Substitutions in a nanobody against a Staphylococcus DUF7166 domain-containing protein

The target is a DUF7166 domain-containing protein from Staphylococcus.

Target sequence: MEQEQKDVIQDIYTTLGTTVGDKATEYEHHFKEGHNEWTETVDREQNLQAIIEWAIQQIENNFDGVK

Starting nanobody, numbered sequentially rather than by an antibody scheme: QVQLVETGGGLVQPGGSLRLSCAASGFNFRYYSMGWARQVPGKGLEWVSRIFSEGRINYQDSVKGRFTISRDNAKSTVYLQMNSLKPEDTAVYYCAKIDFDGDVALLLWGQGTQVTVSS

Predicted structure:
């Protein structure tokens, strides 16, 4: 396994591990595009959904044959 | 390549309706949150709505009850139904692909579609 792929797996593991223990009920998601920045307040379900989406994307983008 | 193409803009009188469409390609649409933002003349970029991959939705307060975001994963398409339009809704509307990395959401936009609400 390439070091870059190991790093991706470590990032997913760490993020999911932090998420499992998180008990907050409101989260801020920060948006950035060029010079524009803003925040959206999301609830716990939305935060969990976003993190799940991210983890799937990391797997798809960094490992061949996962679709 | 990732592409987002907005259509459906136009000129409409106050109180009218428009439906915007955003055709997406170049990525696995079903795992991404999608959204709409708008560039209001004389103001910066203003976020409008986000729809998560499974269908949960957030709206900016100023459009709640008037705008409805939806998605069709089979067609890789996002919609924005805009009702009860006001002159202050005049803007270039952009569809956005949202890539949230656990901390910051990064956005990729289409070219935008002009919505003008005027008598």
């Amino acid at each position: 396994m390439e070091q870059e792929q190991k790093d991706v797996i470590q990032d997913i593991y760490t993020t999911l591990g932090t998420t499992v223990g998180d008990k907050a009920t409101e989260y801020e998601h920060h948006f950035k595009e060029g010079h524009n920045e803003w925040t959206e307040t999301v609830d716990r379900e939305q935060n969990l959904q976003a993190i799940i989406e991210w983890a799937i994307q990391q797997i798809e983008n960094n490992f061949d044959g996962v679709k | 390549q990732v592409q987002l193409v907005e259509t459906g803009g136009g000129l409409v009188q106050p109180g009218g309706s428009l439906r915007l469409s955003c055709a997406a390609s170049g990525f696995n649409f079903r795992y991404y949150s999608m959204g709409w933002a708008r560039q209001v003349p004389g103001k910066g970029l203003e976020w409008v709505s986000r729809i998560f991959s499974e269908g949960r939705i957030n709206y900016q307060d100023s459009v709640k009850g008037r705008f409805t975001i939806s998605r069709d994963n089979a067609k890789s398409t996002v919609y924005l139904q805009m009702n009860s339009l006001k002159p202050e809704d005049t803007a270039v509307y952009y569809c956005a692909k949202i890539d949230f990395d656990g901390d910051v959401a990064l956005l990729l936009w289409g070219q935008g579609t002009q919505v003008t609400v005027s008598s």

All structures and binding changes described here are computed predictions, not laboratory measurements.

Step 1. The starting nanobody is the first reference, the best design so far. As a result of p.Asp99Pro in CDR3, predicted affinity decreases sharply. The binder's Asp99 only grazes target Gln57, and the variant cannot be placed reliably on the target. So small a contact hardly explains the loss. Proline restricts the backbone and may distort the loop between the binder's Ile98 and Phe100, both of which rest on the target.

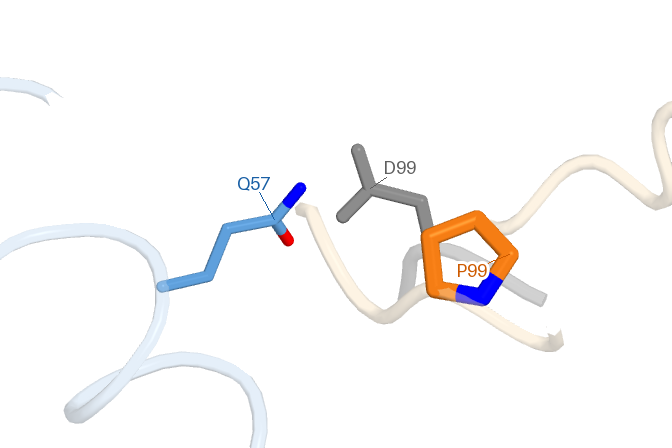
The p.Asp99Pro site beside target Gln57, with the old side chain in gray, the new one in orange and the target in blue. These views use one predicted model apiece and draw its polar contacts as dashes; the discussion ignores those that don't recur across predictions.

Step 2. Carrying p.Phe52Tyr in CDR2, the nanobody is predicted to be a weaker binder than the reference. Its Phe52 lies against the target's helical residues Gln46 and Gln49, whereas the tyrosine variant has no dependable binding geometry. The only addition is a hydroxyl, so the site may lack the room or a hydrogen-bond partner for it.

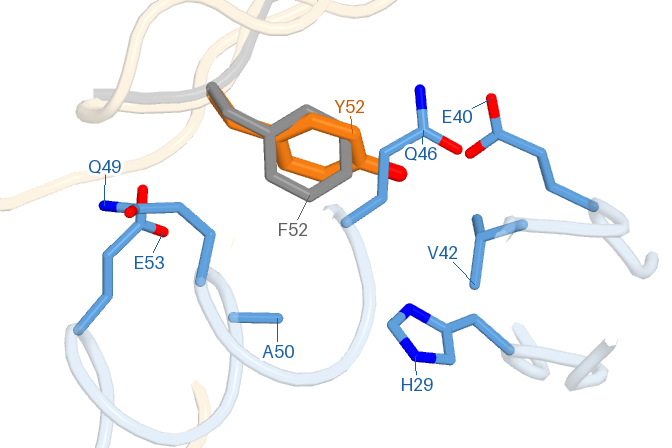
The p.Phe52Tyr variant laid onto the reference pose, near target Gln46, Gln49 and Ala50.

Step 3. The short version for p.Ser53Phe in CDR2: much worse binding is expected. The binder's Ser53 hydrogen-bonds to target Gln49 and Glu53, and also holds that glutamate through its backbone. The variant yields no trustworthy complex. A phenyl ring cannot replace the hydroxyl's bonds, and it is probably too large to sit so close to the helix.

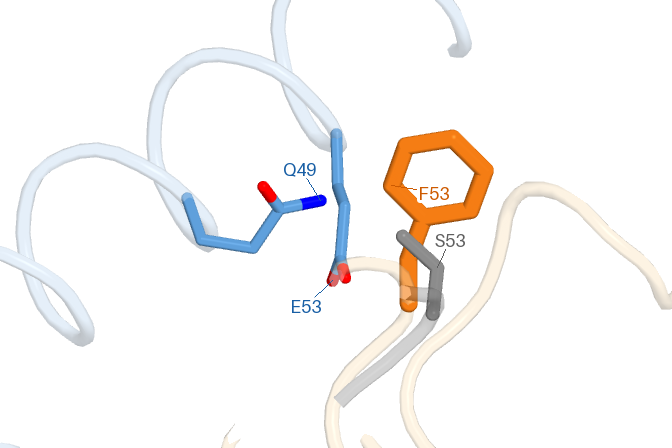
The p.Ser53Phe variant laid onto the reference pose, with target Gln49 and Glu53.

Step 4. Relative to the reference, p.Phe100Tyr in CDR3 greatly strengthens the modelled association with the target. Phenylalanine touches target His29 and Ala50. Tyrosine lies along target Ala50, Glu53, Trp54 and Gln57, with a hydrogen bond to Glu53 and a backbone hydrogen bond to Gln57. Two hydrogen bonds disappear elsewhere, from the binder's Tyr31 backbone to target Gln57 and from its Asn58 to target Glu40. The broader grip on the helix appears to outweigh them. This variant becomes the reference.

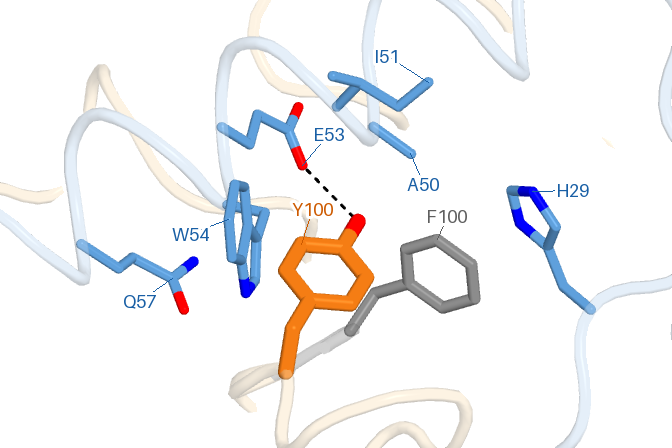
The p.Phe100Tyr site among target His29, Ala50, Glu53, Trp54 and Gln57.

Step 5. As a result of p.Phe52Lys, computed affinity falls steeply. No reliable pose shows what replaces the ring's packing against target Gln46 and Gln49. A positive charge might seem attractive near an acidic helix, but a flexible lysine probably cannot supply the flat surface that phenylalanine offers the two glutamines.

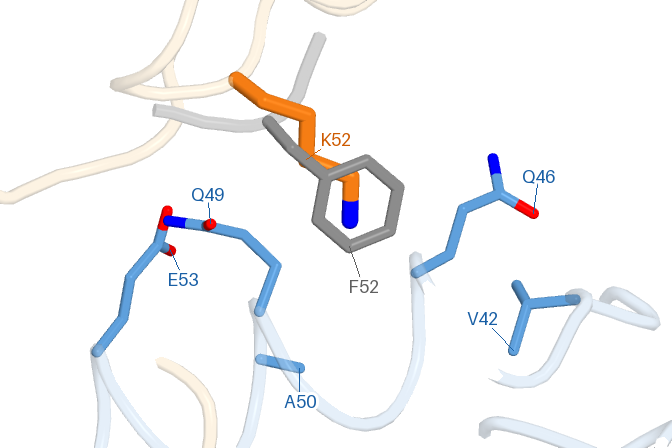
The p.Phe52Lys site with target Val42, Gln46, Gln49, Ala50 and Glu53.

Step 6. Carrying p.Tyr100Arg, the nanobody is expected to bind far more weakly than the reference. The tyrosine spans target Ala50, Glu53, Trp54 and Gln57, while the arginine variant's placement is uncertain. Arginine could in principle pair with the glutamate, so the result suggests that a polar tip is not enough without the aromatic ring that carries it.

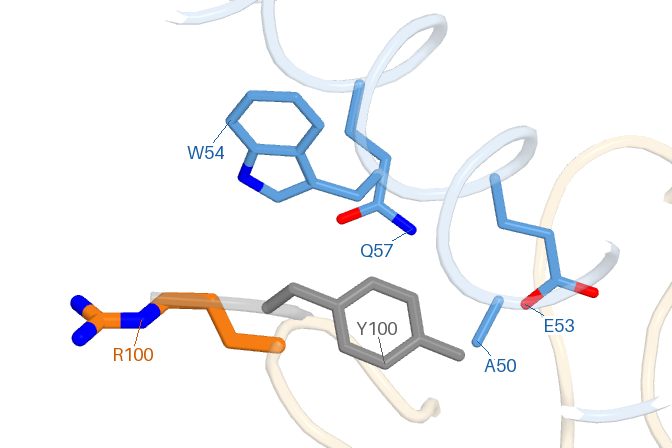
The p.Tyr100Arg variant laid onto the reference pose, with target Ala50, Glu53, Trp54 and Gln57.

Step 7. The short version for p.Glu54Gln in CDR2: essentially no change in predicted binding. Both side chains rest against target Gln49. Elsewhere, the binder's Leu45 gains contact with target Trp38, its Arg56 a salt bridge to target Asp43, and its Asn58 a hydrogen bond to target Glu40. Neither these additions nor the removal of a negative charge brings a clear benefit, and the reference keeps Glu54.

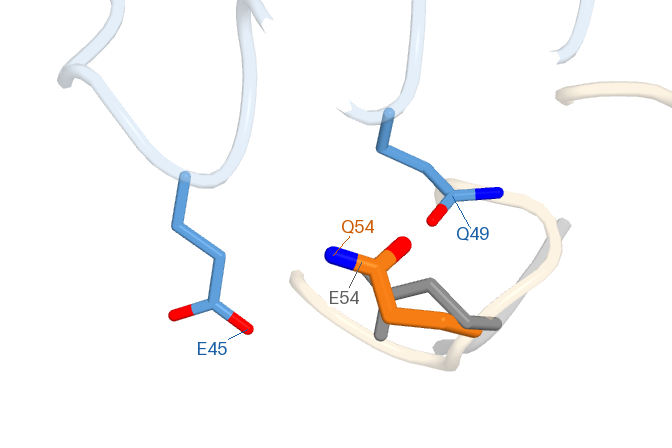
The p.Glu54Gln site beside target Glu45 and Gln49.

Step 8. Relative to the reference, p.Ser53Tyr greatly weakens the predicted association. Serine's bonds to target Gln49 and Glu53 give way to a complex too uncertain to interpret. Tyrosine does have a hydroxyl, but holds it much farther from the backbone. As with phenylalanine, bulk is the likely problem.

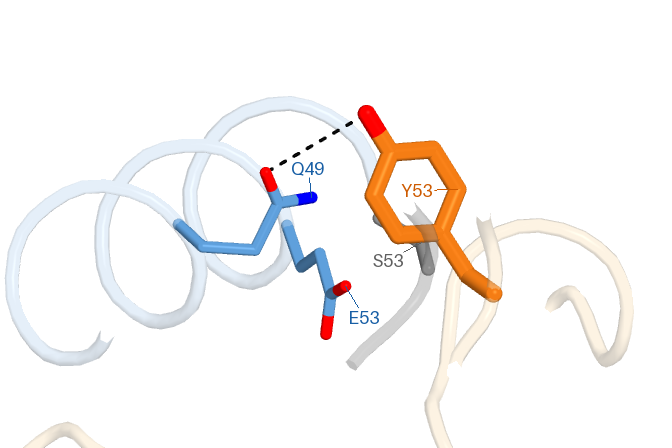
The p.Ser53Tyr site with target Gln49 and Glu53.

Step 9. As a result of p.Ser53Thr, modelled affinity drops sharply. Threonine keeps all of serine's contacts with target Gln49 and Glu53. The binder's Asn58 gains a hydrogen bond to target Glu40, while its Arg50 stops packing against that residue. These changes do not explain so large a loss, although the extra methyl group may strain a closely fitted site.

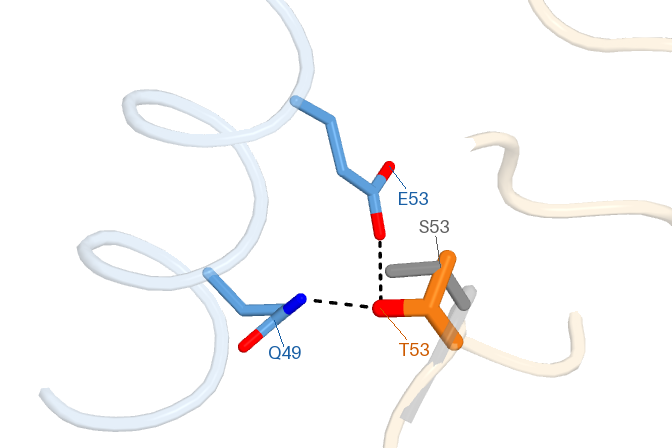
The p.Ser53Thr site with target Gln49 and Glu53.

Step 10. Carrying p.Ser33Tyr in CDR1, the nanobody is predicted to be a much weaker binder than the reference. Its Ser33 hydrogen-bonds to target Glu53 through both side chain and backbone, and no convincing arrangement emerges with tyrosine. The binder's Ser33, Ser53 and Tyr100 all converge on this one glutamate, so a large ring here plausibly disrupts the whole cluster.

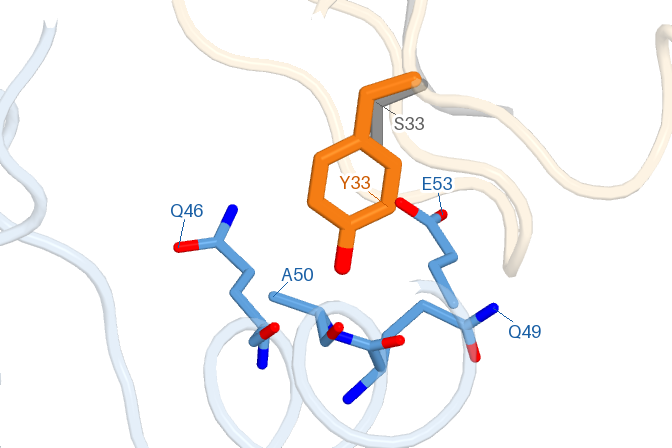
The p.Ser33Tyr variant laid onto the reference pose, with target Gln46, Gln49, Ala50 and Glu53.

Step 11. The short version for p.Phe52Met: much worse computed binding. It is unclear whether methionine takes over the packing against target Gln46 and Gln49, because the variant has no well-defined pose. Methionine is hydrophobic, but flexible and without a ring. Taken with tyrosine and lysine, it suggests that this site favors the particular shape of a plain phenyl group.

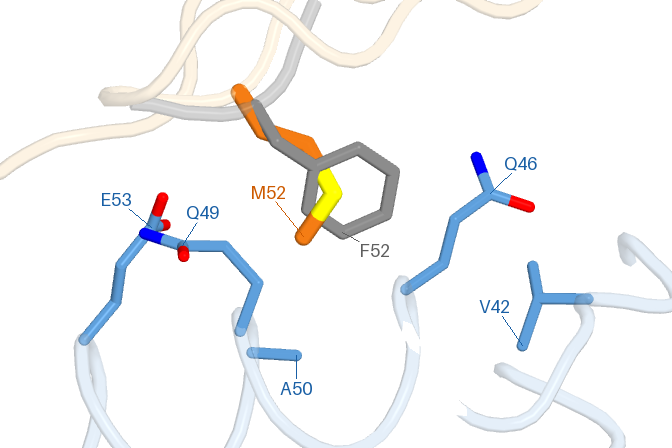
The p.Phe52Met site with target Val42, Gln46, Gln49, Ala50 and Glu53.

Step 12. Relative to the reference, p.Glu54Asn greatly strengthens the predicted association. Glutamate merely leans on target Gln49, whereas asparagine keeps that contact and hydrogen-bonds to target Glu45 and Gln49. The binder's Arg56 also gains a salt bridge to target Asp43, while its Leu107 loses contact with target Phe31. Glutamine removes the same charge and gains the same bridge in step 7 without benefit, so the likely difference is that the shorter side chain puts its amide at a suitable distance for bonding. This variant, with Asn54 and Tyr100, becomes the reference.

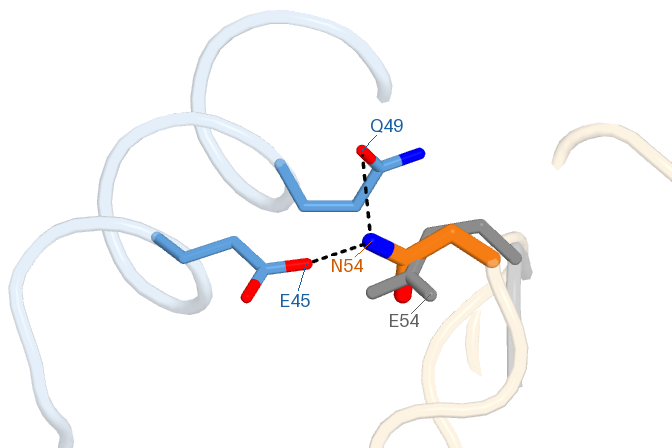
The p.Glu54Asn site beside target Glu45 and Gln49.

Step 13. With p.Ile57Thr in CDR2, predicted affinity holds about level. Isoleucine only brushes target Gln46, and threonine forms a backbone hydrogen bond to it, a bond that needs no particular side chain. The binder's Leu107 regains target Phe31, while its Leu45 loses contact with target Asn36. The side chain at binder position 57 seems to contribute little, and the reference keeps isoleucine.

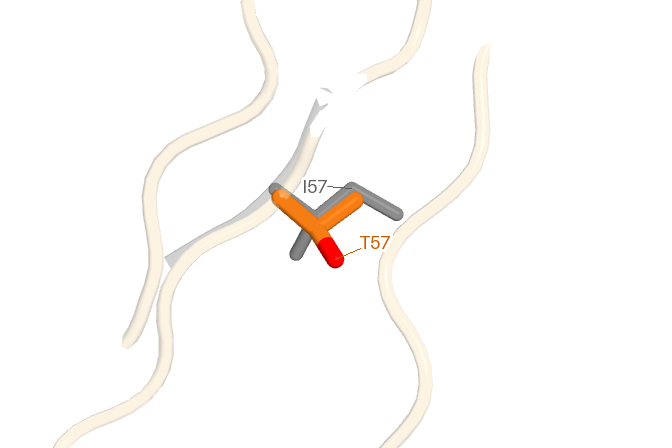
The p.Ile57Thr site, with no target residue close enough to be drawn.

Step 14. Carrying p.Ser53Thr, now alongside Asn54, the nanobody is expected to bind more weakly than the reference. The hydrogen bonds to target Gln49 and Glu53 again survive, so the contacts leave the loss unexplained. The penalty is smaller than in step 9, but its recurrence supports the idea that even one extra methyl group fits poorly here.

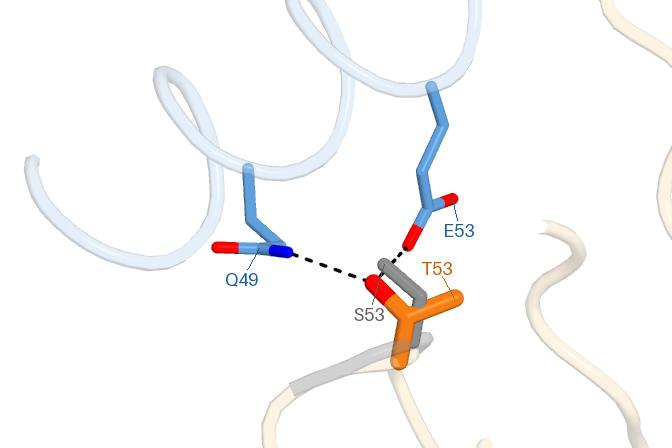
The p.Ser53Thr site in the Asn54 nanobody, with target Gln49 and Glu53.

Step 15. The short version for p.Asn58Tyr in CDR2: far worse predicted binding. Asparagine links two parts of the target, lying against Glu40 on a strand and hydrogen-bonding to Gln46 on the helix. Tyrosine keeps only the strand contact. The binder's Leu45 also parts from target Asn36, and its Tyr100 from target Ala50, which suggests that the larger residue both forfeits a bond and shifts the wider interface.

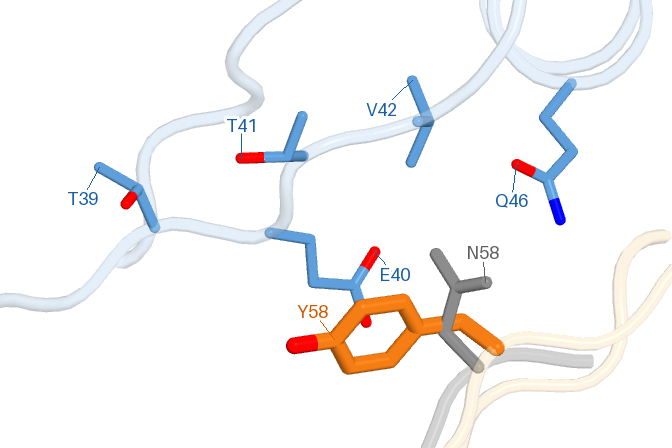
The p.Asn58Tyr site with target Thr39, Glu40, Thr41, Val42 and Gln46.

Step 16. Relative to the reference, p.Leu106Thr in CDR3 strengthens the computed association. Leucine scarcely reaches target Lys32, and threonine only skims target Lys32 and Glu33. The clearer changes lie elsewhere. The binder's Arg50 gives up contact with target Phe31 and gains a salt bridge to target Glu53, its Asn58 hydrogen-bonds to the backbone of target Thr41, and its Leu107 returns to target Phe31. The benefit is probably indirect: threonine favors an extended backbone and may help CDR3 settle along the target's strand. This variant becomes the reference.

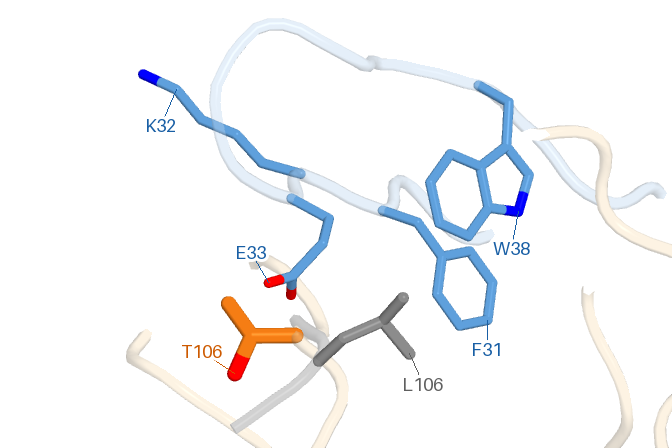
The p.Leu106Thr site with target Phe31, Lys32, Glu33 and Trp38.

The best design of the series combines p.Glu54Asn, p.Phe100Tyr and p.Leu106Thr. It is predicted to bind far better than the starting nanobody, and its interface is modelled with confidence.

Final sequence: QVQLVETGGGLVQPGGSLRLSCAASGFNFRYYSMGWARQVPGKGLEWVSRIFSNGRINYQDSVKGRFTISRDNAKSTVYLQMNSLKPEDTAVYYCAKIDYDGDVATLLWGQGTQVTVSS

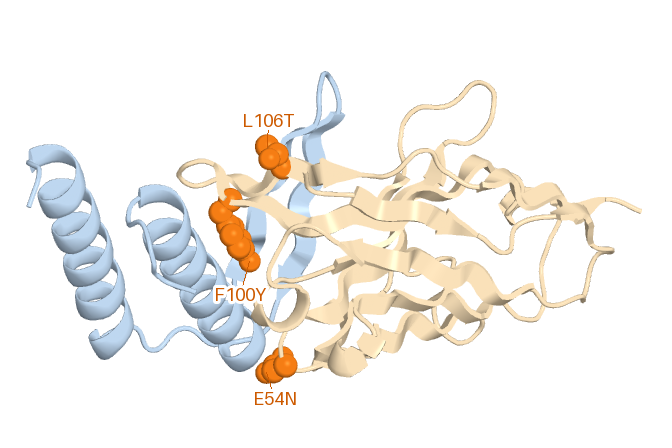
The whole final complex, with the target in pale blue, the binder in pale orange and the side chains that differ from the start as orange spheres.

The predictions favor a binder that fits closely around the target's helix, especially Glu53. That glutamate takes hydrogen bonds from the binder's Ser33, Ser53 and Tyr100 and a salt bridge from its Arg50. Binder positions 33 and 53 do best with a small hydroxyl side chain, and position 100 with a hydroxyl on an aromatic ring. Around target Glu45, Gln46 and Gln49, the preference is for phenylalanine at binder position 52 and the short amide of asparagine at 54 and 58.

Along the target's strands, the binder's Ala105 pairs backbone to backbone with target His30 and Lys32, while its Leu45, Trp47, Ile98 and Leu107 cover target Phe31 and Trp38. These binder positions are not varied here, so their importance is inferred from the modelled contacts alone. Beside them, threonine is favored over leucine at binder position 106.

The binder changes that the predictions argue against are proline at 99, arginine at 100, tyrosine at 33 or 58, any of the tested replacements for Phe52, and added bulk at 53, even when every hydrogen bond appears to survive.